User: The target is a Microscilla cytoplasmic membrane protein, possibly one domain of it: MVGCAPKTYTSLEEAMKHPEKVESLTLAWERLRVFPEEILQMKNLQRLNLKNNQLRSLPAEIATLQKLERIDLSNNKFKTLPTGVDKLPKLERLQLMRNPIPKELRAAILKKLPNTAVNF

The starting antibody Fv is: VH: EVQLVESGGGLVKPGGSLRLSCAASGFTFSENKMNWVRQAPGKGLEWVGRIYPGSPGAPTDYAAPVKGRFTISRDDSKNTLYLQMNSLKSEDTAVYYCTTRDRSFDFNDYRDYWGQGTLVTVSS VL: QSVLTQPPSVSGAPGQRVTISCTGSSSNIGRGYNVYWYQQLPGTAPKLIIYGDSRRPSGVPDRFSASKSGPSASLAITGLQAEDEADYYCQSFDPSNPTDIVFGTGTKVTVL

In silico complex, binder last:
């Protein structure tokens, strides 16, 4: 079904029953301070929404999720480009709105992601 | 509705200069990366270069055949993209398109936008 | 100066299936970068018909489909119609020559 959005999982408990089947995960508004490393088992993940949390970093292993197309990190605590996202070959969109990223870093971030639509 | 309209094409002799414009409307021009793509008559598409948001001093990237001769710039107050072409060669003869990709929040769809192009002919 | 190789032409009768190959390398498609497909009708600007390897923008008929395997991609047109007669280009990215957008050589589709 080309063009259809994948089913979105909204809890780690449900997603972890069959992590290989998870293509879309939303853990928004979860007060997360640390990236849930269980997500790294979801090798077919295409869409990851972690908006409205308290994350400061991503593990470098995010780069192993080679099918990621869209990541929403809006309203978190990132001060720079999240580690590893520039190594994701399919990344089309990255949301970084409402993170404490200095304006002077924006051009450098965009140059590291020439093929990604980035929102600040 | 997004619109991109190129202008400024024409006939120029080798070694000459020409400046192309691309008037943009229907989207937030100042937040978008913009590209130039060219197509020689009867030939395929060739990427020319890109400019990022962040005017003034916005970063640029260029394809090897045009690097050092072409300069991409933008005026965000006029929603206009420019291509300054110097030291023109016969190989630069092409239709020149400006293009951008949609940054809409609709995660289930994707579009890009192209102007209709402006012809540059470099001939002795 | 990276390029993606396509056959110069393919043809089919109305209603048939045609496929267009797009052969890249380990520095572009083979590294996992997205593949896009454009249709260009005579005298017009290119129109995006496939993005993200296999996804269709709204309004593109489902008789257009695409896939990617290793360094190669393929566009398929089923139920071939007269209006499908056009030039088709694949496009990807190749950072080995600093973040270049690379296009395929183009394929003319002829409807018999």
């Amino acid at each position: 079904m080309v063009g259809c959005a994948p089913k979105t999982y909204t809890s780690l408990e449900e997603a972890m029953k069959h992590p290989e089947k998870v293509e879309s995960l939303t853990l928004a508004w979860e007060r997360l301070r640390v990236f849930p490393e269980e997500i790294l088992q979801m090798k077919n993940l295409q869409r990851l929404n972690l908006k409205n949390n308290q994350l400061r970093s991503l593990p470098a292993e995010i780069a192993t999720l080679q099918k990621l197309e869209r990541i929403d990190l809006s309203n978190n605590k990132f001060k720079t480009l999240p580690t590893g996202v520039d190594k994701l070959p399919k990344l089309e969109r990255l949301q970084l709105m409402r993170n404490p990223i200095p304006k002077e870093l924006r051009a450098a971030i965009l140059k590291k992601l020439p093929n990604t639509a980035v929102n600040f | 509705e997004v619109q991109l309209v190129e202008s400024g094409g024409g006939l120029v002799k080798p070694g000459g200069s020409l400046r192309l414009s691309c008037a943009a409307s229907g989207f937030t021009f100042s937040e978008n990366k913009m590209n130039w793509v060219r197509q020689a008559p009867g030939k395929g598409l060739e990427w020319v270069g890109r400019i990022y948001p962040g005017s003034p001093g916005a970063p640029t990237d260029y394809a090897a055949p045009v690097k050092g001769r072409f300069t991409i710039s933008r005026d965000d107050s006029k929603n206009t993209l420019y291509l300054q072409m110097n030291s023109l060669k016969s190989e630069d003869t092409a239709v020149y398109y400006c293009t951008t990709r949609d940054r809409s929040f609709d995660f289930n769809d994707y579009r890009d936008y192209w102007g209709q192009g402006t012809l540059v002919t470099v001939s002795s | 100066q990276s390029v993606l190789t396509q056959p110069p032409s393919v043809s089919g009768a109305p209603g048939q299936r045609v496929t267009i190959s797009c052969t890249g390398s380990s520095s572009n498609i083979g590294r996992g970068y997205n593949v896009y497909w454009y249709q260009q009708l005579p005298g017009t600007a290119p129109k995006l018909i496939i993005y993200g390897d296999s996804r269709r923008p709204s309004g593109v008929p489902d008789r257009f489909s695409a896939s990617k395997s290793g360094p190669s991609a393929s566009l398929a047109i089923t139920g071939l119609q007269a209006e499908d007669e056009a030039d088709y280009y694949c496009q990807s990215f190749d950072p080995s020559n600093p973040t270049d957008i690379v296009f395929g050589t183009g394929t003319k589709v002829t409807v018999l």

Where is the site?

Model: It spans strands, neighboring loops and a helix near the target's C-terminus. The structures are modeled, so every binding effect is a prediction, not a measurement. Numbering is sequential along each chain; binder residues are marked VH or VL, and unmarked residues are the target's.

User: In CDR-H3, VH R103 hydrogen-bonds to V118 and N119, while VH D109 grazes R70 and R93. Does VH R103Q/D109Y make a better binder?

Model: No, predicted binding is about the same, so the start remains the current lead. VH Q103 trades those bonds for packing on A117, suggesting the arginine is replaceable.

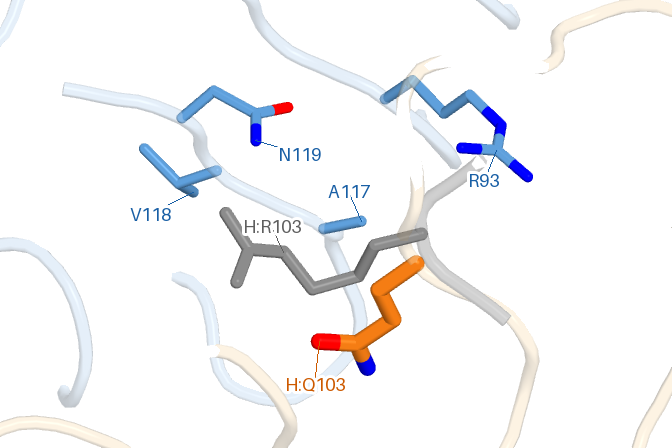
VH R103Q near A117, V118 and N119, with the old side chain gray, the new orange and target residues blue. Each close-up shows one of several predicted models, with close polar atoms joined by dashes; only those that persist from model to model count as bonds in the text.

User: VH K33 bonds to the backbone around P114, VH Y52 lies against L110, K111 and P114, and VH F107 against R70. Would VH K33M/Y52W/R103N/F107D be preferred?

Model: No, the current lead is predicted to bind far better. No reliable pose emerges. Methionine cannot donate lysine's hydrogen bonds, one possible cause among several.

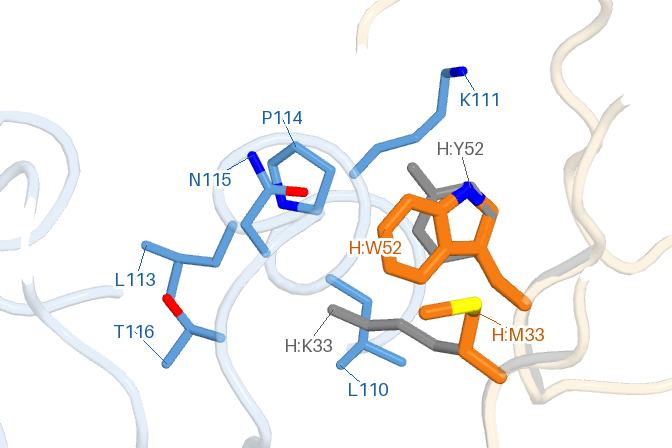
VH Y52W/K33M laid onto the earlier pose, near L110, K111 and P114.

User: VH F105 has no stable contact. Does VH R103N/F105W weaken the hold?

Model: No, the predicted hold is firmer, and this becomes the current lead. VH W105 covers R70 to D72 and R93 to Q95, while VH N103 only brushes A117 and N119. The broad ring lying across the strands probably helps, though neither substitution is isolated.

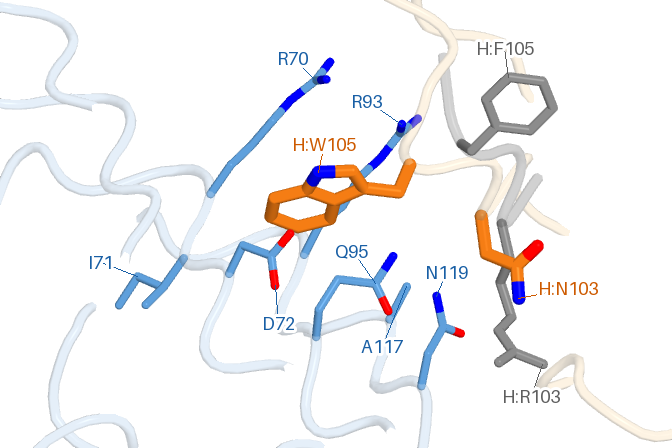
VH F105W/R103N near R70, D72, R93, Q95 and N119.

User: Framework VL Y51 grazes E92, and VL D53 in CDR-L2 forms a salt bridge with K90. Does VL Y51L/D53R bind more tightly?

Model: No, modeled binding is far weaker. VL L51 loses contact, and VL R53 turns to Q46 and E69. Its new salt bridge apparently cannot replace the one to K90.

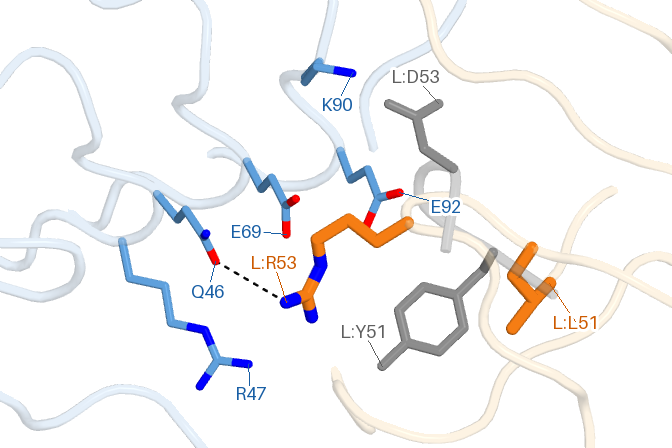
VL D53R/Y51L near Q46, E69, K90 and E92.

User: What does VL D53Y/S58V, changing that K90 partner and a noncontacting serine, do to affinity?

Model: It sharply reduces predicted affinity. VL Y53 hardly reaches K90, and VL N34 loses a bond to it. This lysine seems to need an acidic partner.

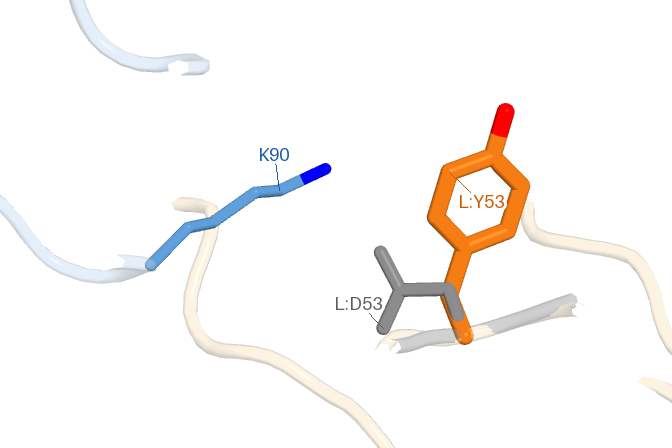
VL D53Y beside K90.

User: VH P59 rests on A107 and K111, VL R55 bonds to Q46 and E69, and VL P57 makes no contact. Does VH P59E/D109E with VL R55N/P57W improve the binder?

Model: No, it is predicted to be worse. VH E59 pairs with K111, but VL N55 loses both partners, which may outweigh that gain.

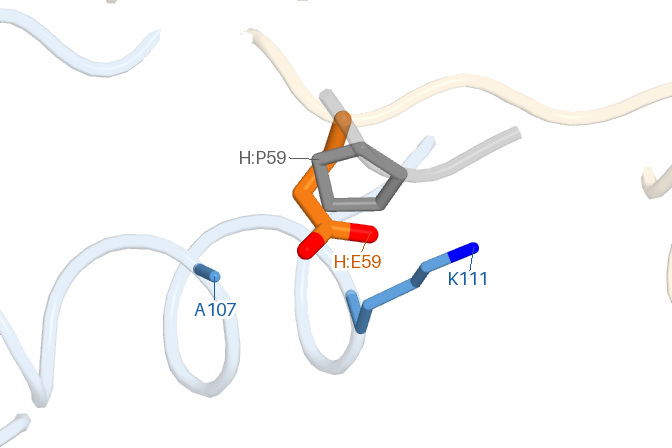
VH P59E near A107 and K111.

User: VH R50 skims P114, and VH Y110 skims E92 and R93. Would VH R50A/Y110F with VL Y51F/P57I be preferred?

Model: No, predictions strongly favor the current lead. Light contacts fade, and VH K33 loses its T116 bond. These small changes don't readily explain so large a drop.

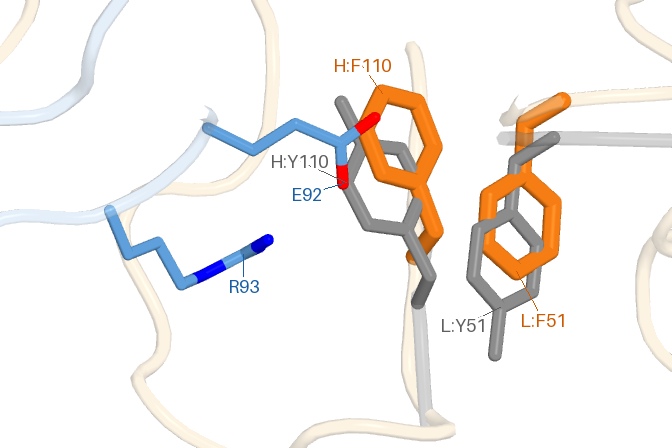
VH Y110F and VL Y51F near E92 and R93.

User: VH N108 brushes R70, VL G32 brushes P89 and K90, and VH P56 and VH R111 lack stable contacts. Does VH P56G/N108D/R111E with VL G32V loosen the hold?

Model: Yes, the computed hold is reduced, although VH G56 and VL V32 gain backbone bonds to A107 and K90, respectively. The contacts leave the cause unclear.

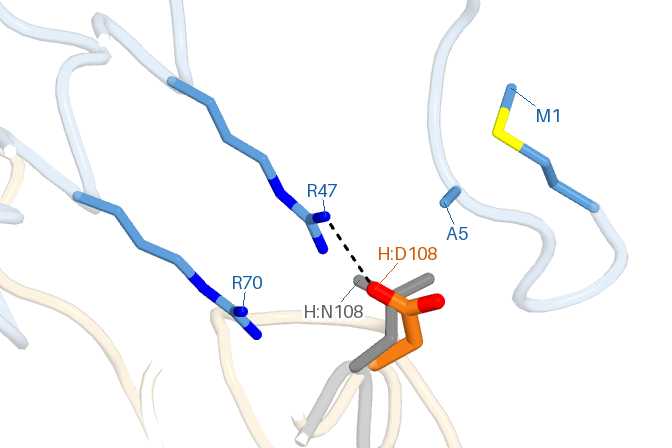
VH N108D near A5, R47 and R70.

User: The backbone of VH S104 bonds to R93. Does VH S104G with VL D53F/R55Y/R56H, also replacing the partners of K90 and E69, bind more tightly?

Model: No, predicted binding is much weaker. Both salt bridges vanish, VH G104 only grazes R93, and VH W105 loses some packing. Aromatic rings appear to be poor substitutes for CDR-L2's charges.

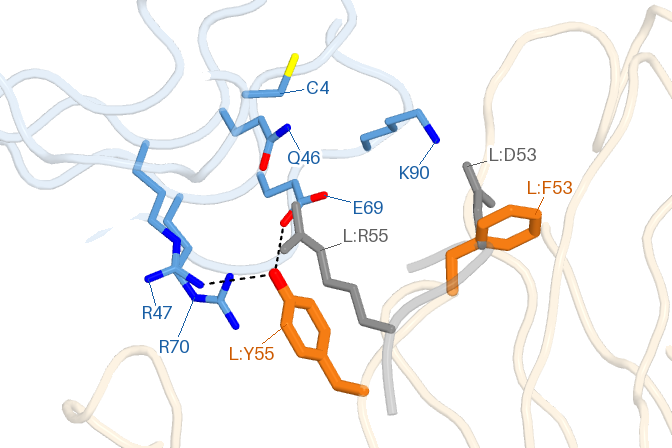
VL R55Y/D53F near Q46, E69 and K90.

User: In CDR-L3, VL F93 touches N115 and VL T99 touches P114, while VL P95 and VL I101 make no steady contact. What does VL F93Y/P95S/T99Q/I101W do to affinity?

Model: It raises predicted affinity, and this step gives the new current lead. The packing persists, while VL W101 and the backbone of VL Q99 add hydrogen bonds to N115. Satisfying that polar loop residue plausibly helps, though credit belongs to the set.

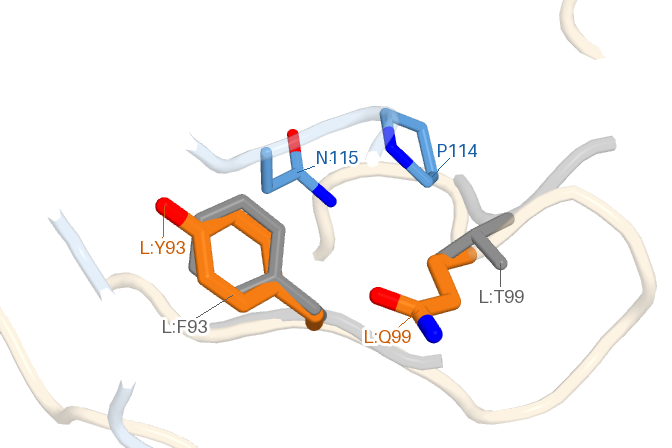
VL T99Q/F93Y near P114 and N115.

User: VH K33 bonds to the backbones of L113, P114 and T116, VH W105 covers the strands, VH Y110 meets E92, and VL Y33 meets P89. Does VH K33R/W105I/Y110F with VL Y33F make a better binder?

Model: Yes, it is predicted to, and all four enter the current lead. In CDR-H1, VH R33 adds a bond to the L110 backbone, probably because arginine can reach more carbonyls. VH I105 settles on M97 and N119, both phenylalanines keep their packing, and VH N103 gains a V118 bond. No substitution earns the credit alone.

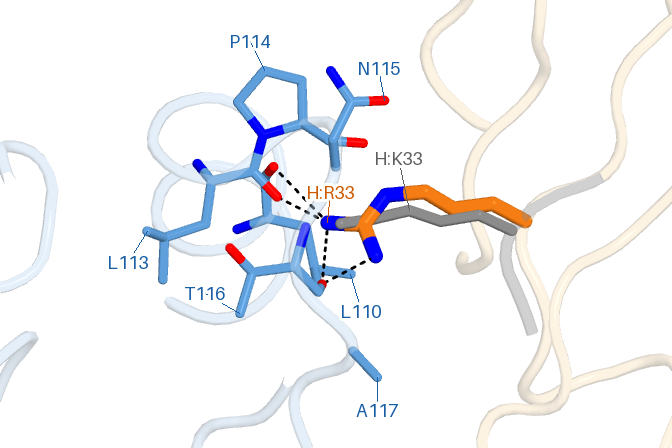
VH K33R near L110, L113, P114 and T116.

User: The backbone of VH D102 bonds to R93, and VL Y93 rests on N115. Would VH D102T with VL Y93R be preferred?

Model: No, the current lead is expected to bind far better. VL R93 still meets N115, but VH T102 loses contact and VH N103 loses backbone bonds, suggesting CDR-H3 is unsettled.

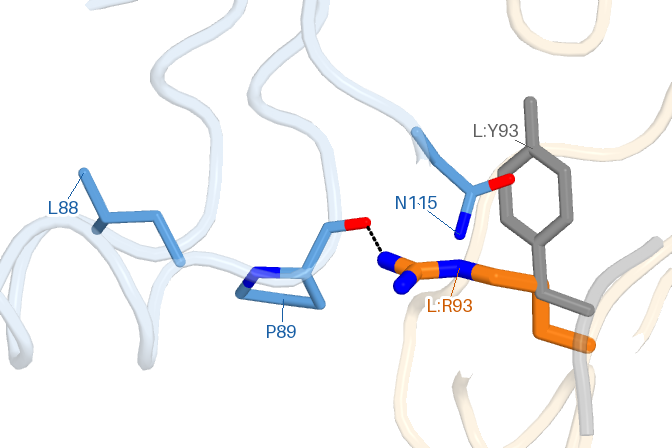
VL Y93R near P89 and N115.

User: VL R31 and VL G32 graze P89. Does VH D102R with VL R31Y/G32H/R55Y, also replacing partners of R93 and E69, weaken the hold?

Model: Yes, the predicted hold drops greatly. The pose shifts, bringing VH R102 onto P114 and VL Y31 onto E23. Reversing a charge near the basic R93 may contribute.

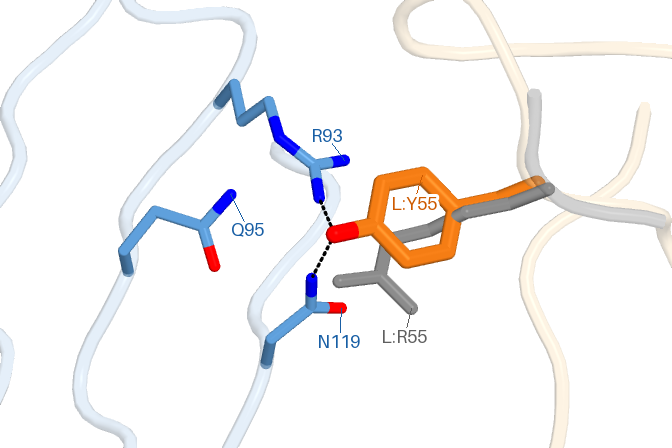
VL R55Y near R93, Q95 and N119, with the old binder laid onto the new pose.

User: VH I105 contacts M97 and N119, VH N108 bonds to R47, and the VL G52 backbone bonds to K90. Does VH I105E/N108D with VL G52K/Y93Q bind more tightly?

Model: No, computed binding is far weaker. VH E105 moves to R93, VL K52 pairs with E92, and VL Q93 bonds to N115. Losing the M97 packing and R47 bond may cost more than these contacts repay.

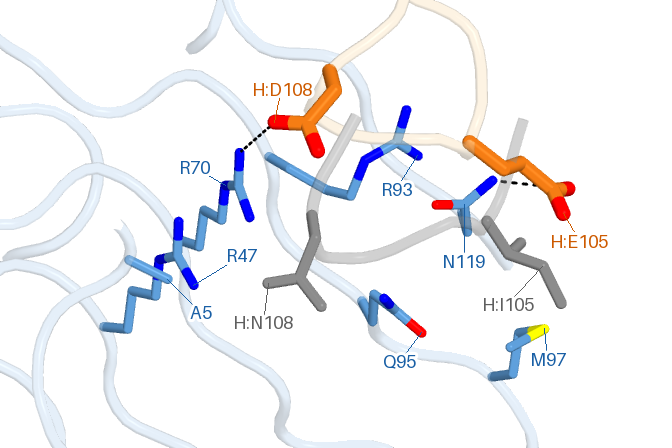
VH I105E/N108D near R47, R93, M97 and N119.

User: VH N103 engages R93 and A117 to N119, VH S104 bonds to R93, VH D109 to R70, and VL Y36 to E92. What does VH N103S/S104D/D109I with VL Y36W do to affinity?

Model: It greatly reduces predicted affinity. The new VH residues only skim the target, and VL W36 loses E92, probably for lack of tyrosine's hydroxyl.

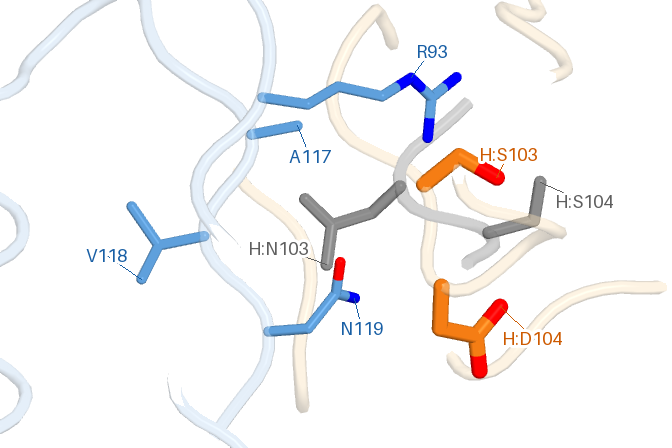
VH N103S/S104D near R93, A117 and N119.

User: In CDR-H2, VH Y52 spans L110, K111 and P114, while VL Y93 touches N115. Does VH Y52S with VL Y93Q improve the binder?

Model: No, it is predicted to be far worse. VL Q93 keeps N115, but VH S52 retains only L110, and VH N103 loses hydrogen bonds. Serine is likely too small for this patch, though either substitution could be responsible.

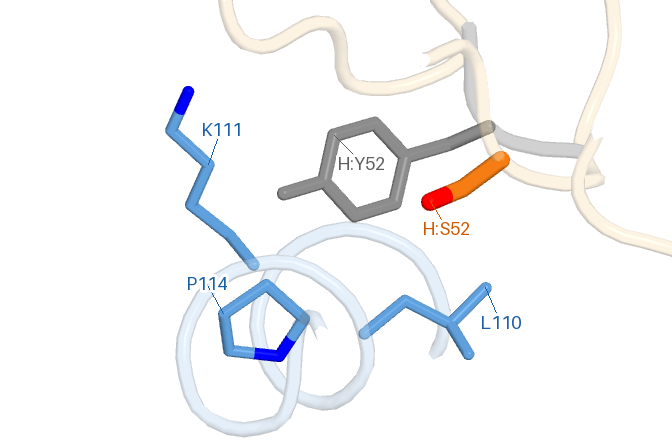
VH Y52S near L110, K111 and P114.

User: Which design is best overall?

Model: The one carrying VH K33R/R103N/F105I/Y110F and VL Y33F/F93Y/P95S/T99Q/I101W. It has a confidently modeled interface and is predicted to bind far better than the start: VH: EVQLVESGGGLVKPGGSLRLSCAASGFTFSENRMNWVRQAPGKGLEWVGRIYPGSPGAPTDYAAPVKGRFTISRDDSKNTLYLQMNSLKSEDTAVYYCTTRDNSIDFNDFRDYWGQGTLVTVSS VL: QSVLTQPPSVSGAPGQRVTISCTGSSSNIGRGFNVYWYQQLPGTAPKLIIYGDSRRPSGVPDRFSASKSGPSASLAITGLQAEDEADYYCQSYDSSNPQDWVFGTGTKVTVL

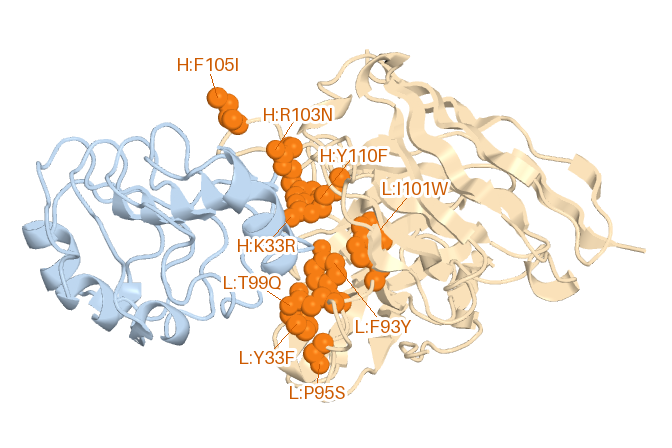
The final complex, with the target pale blue, the binder pale orange and side chains differing from the start as orange spheres.

User: What does this target want from a binder?

Model: Substitutions come in groups, so individual preferences are inferred. Around L110 to T116, predictions favor arginine at VH 33 for backbone carbonyls, tyrosine at VH 52 for packing, and an aromatic at VL 93 plus a hydrogen-bonding tryptophan at VL 101 for N115.

Along the strands, they favor VH D102, VH N103 and VH S104, whose backbones hold R93, with hydrophobic side chains at VH 105 and VH 107. Nearby charges want matching partners: VL D53 for K90, VL R55 for E69 and the VL Y36 hydroxyl for E92.

Predictions disfavor replacing those CDR-L2 charges, shrinking VH Y52 or disturbing CDR-H3's backbone bonds, and a new salt bridge elsewhere may not repay the loss.